# Binding a Sphingomonadales Lysozyme

How does a small protein grip a surface that is partly greasy and partly polar? This site on a Sphingomonadales lysozyme mixes hydrophobic side chains, charges and glycine-rich loops, and any polar group buried there needs a partner to replace water.

The target: MKAIAVIGAGALALTAPFVAQWEGKRNDPYRDIVGVWTVCYGDTRDVKPGQRQTDAQCQDRLYAQIADHAKPVVACVPQLKGKDAQLAASVSLAYNIGTGGFCKSTAAKRFRAGDWKGGCNAFYAWRFAGGKEIRGLANRRRQEMALCRTGL

The starting minibinder, of 87 residues: MDKEIEKIIYELGKILRSEKLDVRSKQKEALRLLKKNFGKSKYSSFVREVERAVNKRKSHYEFMRHVDKLFKAMGLNFRRMVRSIFR

Co-folded model of the target and the binder:
């Protein structure tokens, strides 16, 4: 299913550039830090070593990944439909941590209960690794929270 | 997220990105960590698939696919989390 059909044009216009900035783009396939062949915005599907991807191909991969994450996000929090900024921020978080983790999160619970500001603020819990706050995770979470709070 | 799972992801990431260990050693050390922490949990069947991949000397690609499935059962994207942690 195409990304626009799943997430809507408005949310896609927010999600794609936001996720792209955090994931970074590499048109040439590379081995990621755990040794898996990766390309574009962190995509590991159908990666052929030595086969450089065009910008258009990377965008197609990103949109497919956004659709794959948005579908479970909207399924577990139907209240996000039509809330472009909140949906974009939620897909960005799920893209990073996993859709199941998002769906079980305090943020998702609060959104389902209609607590939008509280849900957005709960994103910040996802900033730790190894028992310590990771500066890069905290920075990303703060930007996701700011996006999430748009119009609230 | 469960603080213990958070620590395990971090430690597993360190093992898998090590410059001192060859691929086989990384897989064996990763398996030890996963068995210790999840071998007697509701995720034990996923750990057994990782162990089978190690014992049968599957490619690193197949090994990582099983690791990803284990964390996906927990709702988590292991590779993207590790990438963000060690970026």
């Amino acid at each position: 299913m195409k990304a626009i059909a799943v997430i809507g044009a408005g949310a896609l216009a927010l999600t794609a550039p936001f996720v792209a900035q955090w994931e970074g783009k590499r048109n040439d396939p590379y081995r990621d830090i755990v040794g898996v062949w990766t390309v574009c915005y962190g995509d590991t599907r159908d990666v052929k070593p030595g086969q450089r991807q065009t910008d258009a191909q990377c965008q197609d991969r990103l949109y497919a990944q956004i659709a794959d994450h948005a579908k479970p996000v909207v399924a577990c929090v139907p209240q996000l439909k039509g809330k472009d900024a909140q949906l974009a921020a939620s897909v960005s978080l799920a893209y990073n941590i996993g859709t199941g983790g998002f769906c079980k999160s305090t943020a998702a619970k609060r959104f389902r209960a209609g607590d939008w500001k509280g849900g957005c603020n709960a994103f910040y819990a996802w900033r730790f690794a190894g028992g310590k706050e990771i500066r890069g995770l905290a920075n990303r979470r703060r930007q996701e929270m700011a996006l999430c709070r748009t119009g609230l | 997220m469960d603080k213990e799972i958070e620590k395990i992801i971090y430690e597993l990431g360190k093992i898998l990105r090590s410059e001192k260990l060859d691929v086989r050693s990384k897989q064996k050390e990763a398996l030890r960590l996963l068995k210790k922490n999840f071998g007697k949990s509701k995720y034990s069947s996923f750990v057994r698939e990782v162990e089978r991949a190690v014992n049968k000397r599957k490619s690193h690609y197949e090994f990582m696919r099983h690791v990803d499935k284990l964390f996906k059962a927990m709702g988590l994207n292991f590779r993207r989390m590790v990438r963000s942690i060690f970026r």

All structures and binding outcomes here are computed rather than measured. Each variant mutates the template, our best binder so far.

## Variant 1

Binder Glu6, Tyr10 and Tyr61 respectively contact target Phe128, Ala129 and Gly131; lie against Ala129 and Gly130; and graze Val36 and Thr44. Does mutating glutamate 6 to methionine, tyrosine 10 to phenylalanine and tyrosine 61 to phenylalanine weaken the interaction?

Result: No, the predicted interaction is essentially unaffected, and the template stays. Met6 reaches target Trp126 and Phe61 gains packing, perhaps offsetting lost contacts.

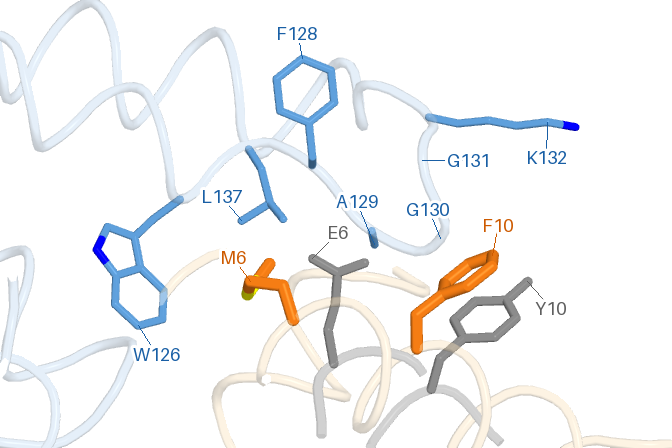
Glutamate 6 to methionine and tyrosine 10 to phenylalanine near target Trp126, Phe128 and Ala129, with old side chains gray, new ones orange and target residues blue. Here and below, any dashes link polar atoms that lie close in one sampled model; only those that persist from model to model count as bonds in the text.

## Variant 2

Binder Tyr10 touches target Ala129, Gly75 hydrogen-bonds to target Gly100 and Gly101, and Arg80 pairs with target Glu23. Are tyrosine 10 to histidine, glycine 75 to methionine and arginine 80 to lysine likely to make the binder stickier?

Result: No, it is predicted to be far less sticky. No reliable binding arrangement emerges, leaving the cause open.

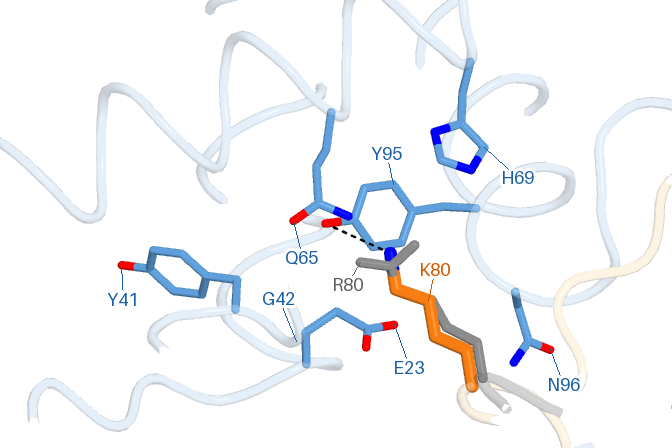
Arginine 80 to lysine near target Glu23, Tyr95 and Asn96.

## Variant 3

Binder Glu6 and Lys7 meet the target's loop around Gly130, while Asn77 bonds backbone to backbone with target Ile97. Would a variant with glutamate 6 to isoleucine, lysine 7 to leucine and asparagine 77 to isoleucine bind less well than the template?

Result: Yes, less well, by prediction. Ile77 keeps the backbone bond, but binder Arg80 loses its salt bridge to target Glu23, which the added packing may not repay.

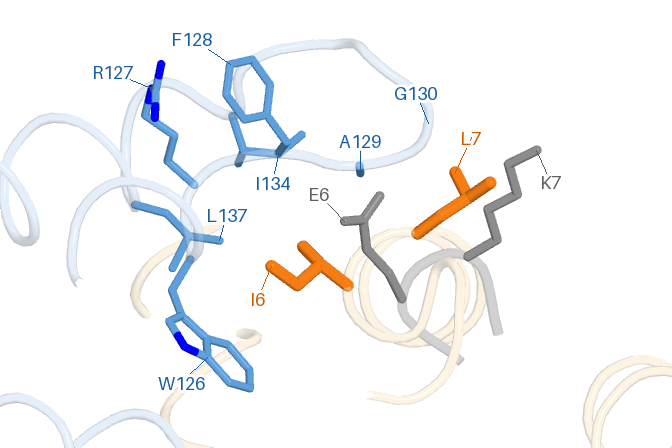
Glutamate 6 to isoleucine and lysine 7 to leucine near target Trp126, Phe128 and Ala129.

## Variant 4

Binder Arg17 rests against target Ile33. Does arginine 17 to methionine strengthen the binder's hold?

Result: No, computed binding stays roughly where it was. Met17 also touches Ile33, suggesting that this contact needs no charge.

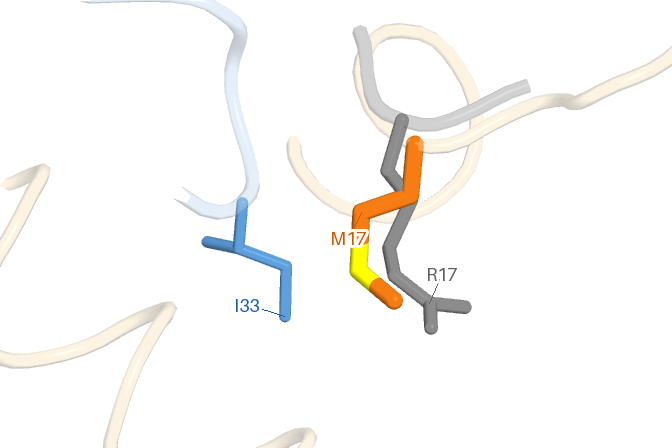
Arginine 17 to methionine beside target Ile33.

## Variant 5

Binder Lys7 lies against target Gly130. Would the lysine 7 to serine variant outcompete the template?

Result: Plausibly not; the models look evenly matched. Ser7 makes no lasting contact, so the lysine's probably contributes little.

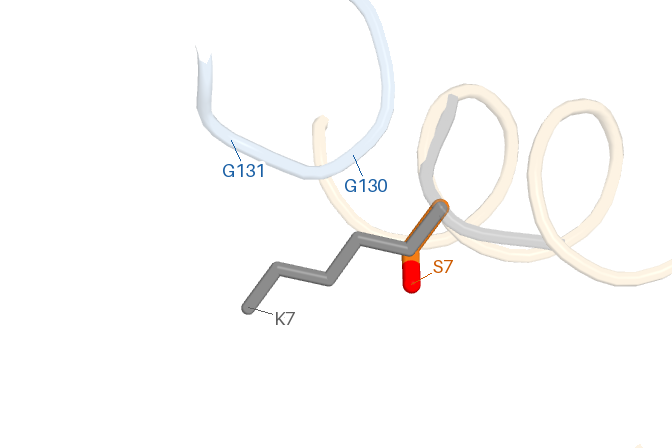
Lysine 7 to serine near target Gly130 and Gly131.

## Variant 6

Binder Leu16 and Phe86 cover target Val34 and Ile33, Phe78 grazes that valine, and Asn77 bonds to target Ile97. Do leucine 16 to phenylalanine, asparagine 77 to aspartate, phenylalanine 78 to aspartate and phenylalanine 86 to aspartate give a stronger binder?

Result: No, the prediction is far weaker, with no dependable placement. Carboxylates near hydrophobic surfaces may be costly to strip of water.

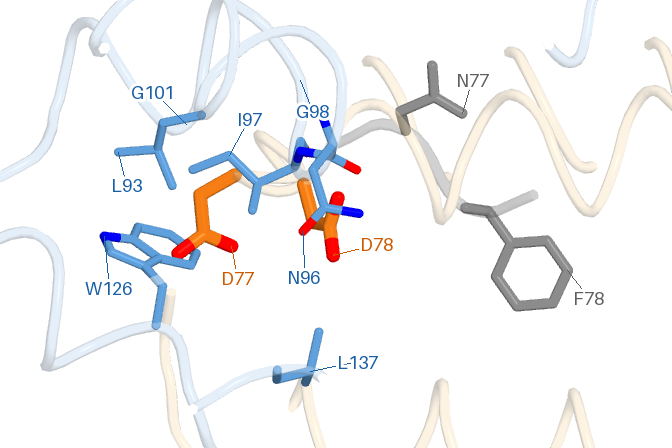
Asparagine 77 to aspartate and phenylalanine 78 to aspartate, overlaid on the template's pose near target Asn96 and Ile97.

## Variant 7

Binder Met1 leans on target Trp126. Does methionine 1 to isoleucine weaken the interaction?

Result: No, the modelled interaction is essentially unaffected. Ile1 meets the same ring, so either hydrophobic side chain seems adequate. Our template remains the starting design.

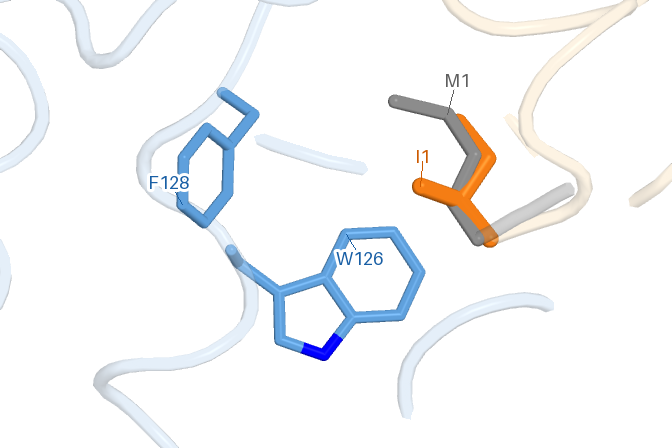
Methionine 1 to isoleucine near target Trp126 and Phe128.

## Variant 8

Binder Tyr61 only brushes target Val36 and Thr44. Is tyrosine 61 to lysine likely to make the binder stickier?

Result: Yes, it is predicted to be stickier, and it becomes the template. Lys61 has no steady target partner, so the contacts do not explain the gain.

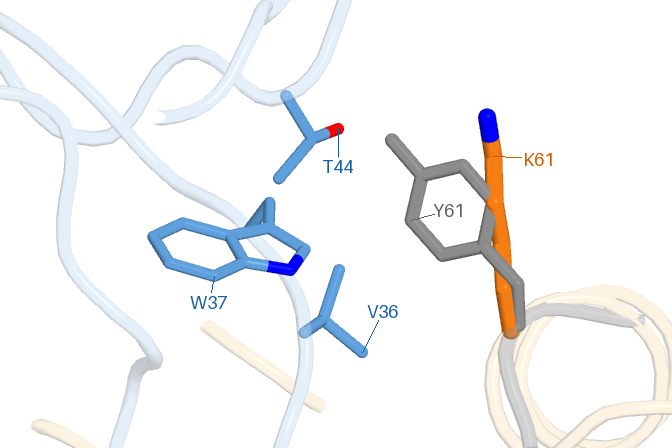
Tyrosine 61 to lysine near target Val36, Trp37 and Thr44.

## Variant 9

Binder His60, Met74 and Gly75 hydrogen-bond respectively to target Val34, Lys104 and the Gly100–Gly101 pair, while binder Ile85 touches target Ala129. Would a variant with histidine 60 to threonine, methionine 74 to valine, glycine 75 to methionine and isoleucine 85 to valine bind less well?

Result: Yes, expected binding is far poorer, and no convincing complex emerges. Replacing glycine may distort the loop, though any of these mutations could contribute.

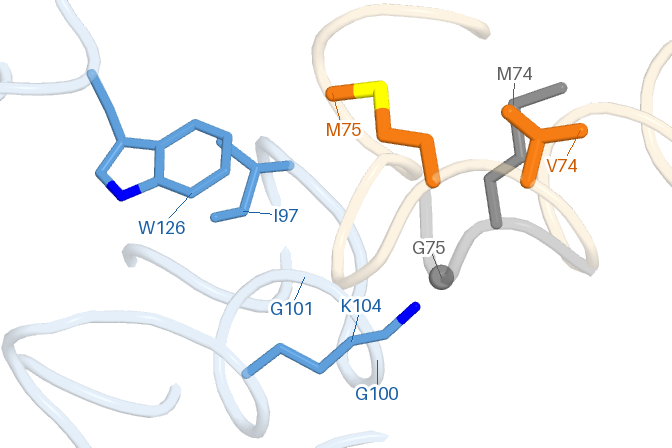
Glycine 75 to methionine and methionine 74 to valine, overlaid on the template's pose near target Gly100, Gly101 and Lys104.

## Variant 10

Binder Lys61 lacks a partner, Arg80 engages target Glu23, Gly42, Tyr95 and Asn96, and binder Ser84 bonds to that Asn96. Do lysine 61 to asparagine, arginine 80 to asparagine and serine 84 to glycine strengthen the hold?

Result: Yes, predicted binding strengthens, and all three carry forward. Asn61 packs against target Val36 and Trp37, bonding to the latter's backbone. Binder Asn80 bonds to target Tyr95 and Asn96, and binder Met81 gains a backbone bond to Asn96. Short amides pairing with backbone may outweigh the lost salt bridge, though no mutation is tested alone.

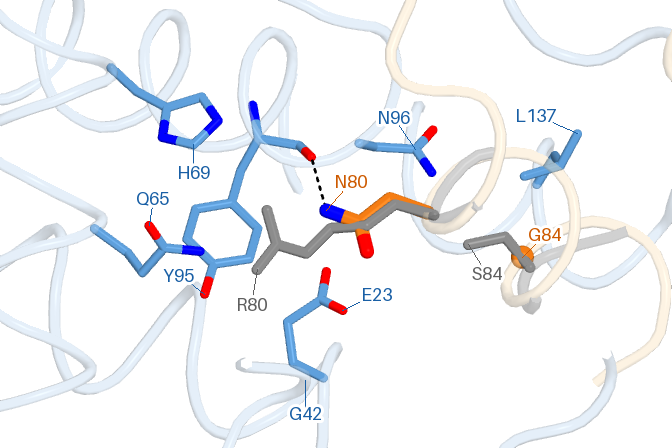
Arginine 80 to asparagine and serine 84 to glycine near target Glu23, Tyr95 and Asn96.

## Variant 11

Binder His60 and Gly75 bond to target backbone, while Gly84 skims target Ile134 and Leu137. Would a variant with histidine 60 to valine, glycine 75 to asparagine and glycine 84 to tyrosine outcompete the template?

Result: No, it is predicted to lose heavily. Its placement is uncertain, but crowding where the glycines sat is plausible.

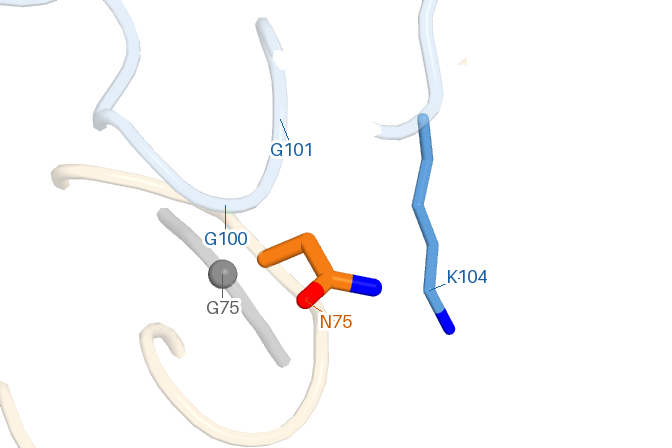
Glycine 75 to asparagine near target Gly100, Gly101 and Lys104.

## Variant 12

Binder His60, Met81 and Arg87 bond to the backbones of target Val34, Asn96 and Glu23, respectively. Do histidine 60 to glutamate, methionine 81 to isoleucine and arginine 87 to alanine give a stronger binder?

Result: No, it is computed to be weaker. Glu60 forms a salt bridge with target Arg31, apparently too little to offset losing those bonds.

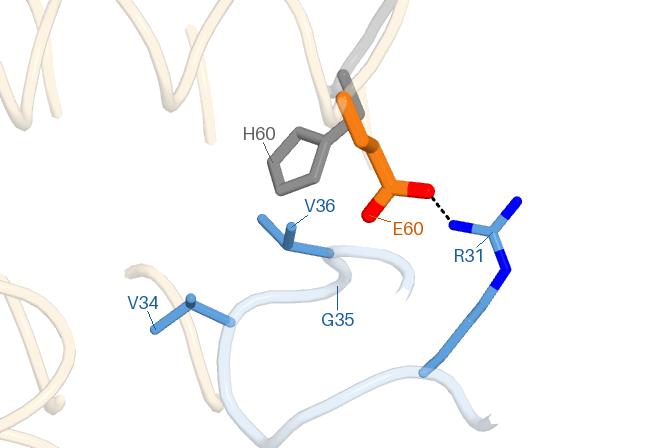
Histidine 60 to glutamate near target Arg31, Val34 and Gly35.

## Variant 13

Binder Glu6 contacts target Phe128 through Gly131, Arg17 touches target Ile33, and binder Lys40 and Lys58 make no steady contact. Do glutamate 6 to aspartate, arginine 17 to threonine, lysine 40 to asparagine and lysine 58 to glutamate weaken the interaction?

Result: No, the predicted interaction tightens, giving a new template. Asp6 keeps the bonds to target Gly130 and Gly131, and Thr17 still touches Ile33. Unmutated binder Asn77 gains bonds to target His69, Ala94 and Tyr95. Better seating or reduced positive charge might help; we cannot separate the mutations.

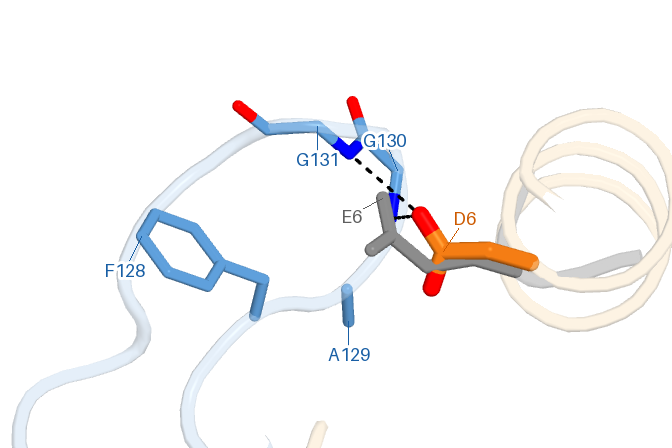
Glutamate 6 to aspartate near target Ala129, Gly130 and Gly131.

## Variant 14

Binder Asp6 bonds to the backbone of target Gly130 and Gly131. Is aspartate 6 to asparagine likely to make the binder stickier?

Result: No, predicted affinity is about unchanged, and Asp6 stays. Asn6 bonds to target Phe128 and Gly130, suggesting that charge is dispensable here.

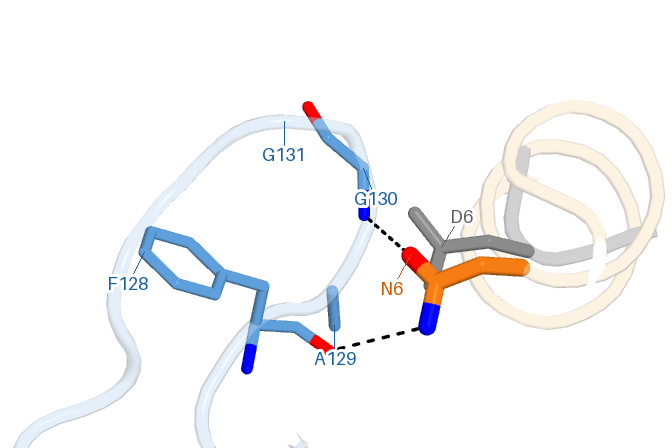
Aspartate 6 to asparagine near target Phe128, Gly130 and Gly131.

## Variant 15

Binder Leu16 touches target Val34, Asn61 bonds to target Trp37, Arg83 pairs with target Glu23, and Phe86 grazes target Ile33. Would a variant with leucine 16 to phenylalanine, asparagine 61 to threonine, arginine 83 to alanine and phenylalanine 86 to asparagine bind less well?

Result: Yes, far less well in the model. Thr61 and Ala83 hardly reach the target, and binder Asn77 loses its recently gained bonds. These losses probably matter, even though binder Arg87 takes over the salt bridge.

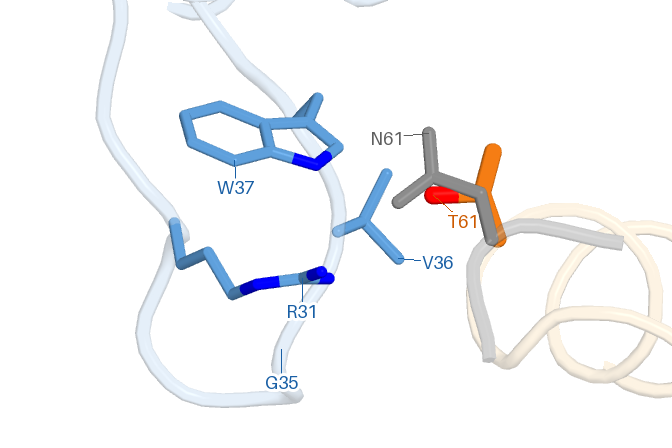
Asparagine 61 to threonine near target Val36 and Trp37.

## Variant 16

Binder Gly75 bonds to target Gly100 and Gly101, while Leu76 and Val82 lightly touch target Ile97 and Val34, respectively. Do glycine 75 to glutamine, leucine 76 to tryptophan and valine 82 to methionine strengthen the hold?

Result: No, predicted binding gets far weaker. Trp76 reaches target Trp126 and Met82 covers target Val34, but bonds to target Gly101, Lys104 and Gly131 vanish. The added bulk may displace the binder's loop.

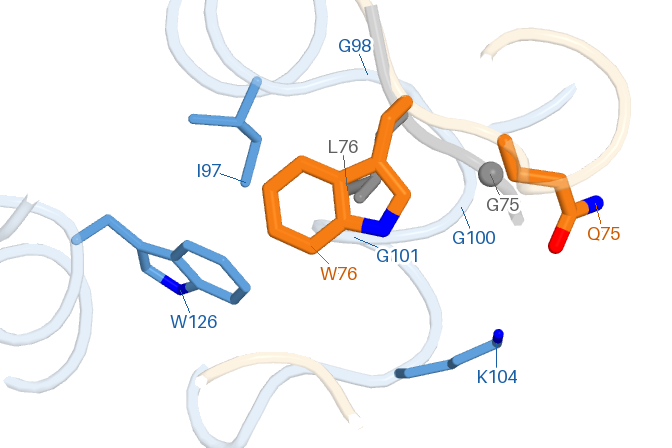
Glycine 75 to glutamine and leucine 76 to tryptophan near target Gly100, Gly101 and Trp126.

## What does this target want?

Variant 13, which builds on variants 8 and 10, is best overall and is predicted to bind far better than the start.

Its sequence: MDKEIDKIIYELGKILTSEKLDVRSKQKEALRLLKKNFGNSKYSSFVREVERAVNKRESHNEFMRHVDKLFKAMGLNFRNMVRGIFR

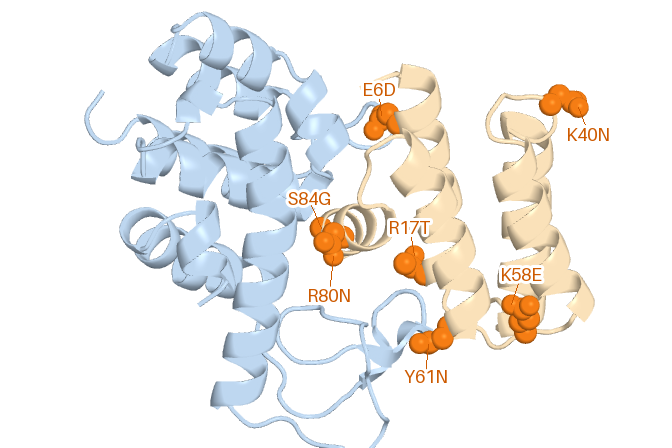
The final complex, with the target pale blue, the binder pale orange and side chains that differ from the start as orange spheres.

The predictions favor short polar side chains that hydrogen-bond to target backbone: binder Asp6 at target Gly130 and Gly131, Asn61 at target Trp37, and Asn77 and Asn80 around target Tyr95. The best model also pairs binder Arg79 and Arg83 with target Asp32 and Glu23. Hydrophobic binder residues Met1, Leu16, Met64 and Met81 cover target Trp126, Val34, Val36 and Ile97, respectively.

The predictions also favor keeping binder Gly75, since every variant replacing it fares far worse, although always alongside other mutations. With the same caution, they argue against placing carboxylates near the hydrophobic patches and against trading backbone hydrogen bonds for extra bulk.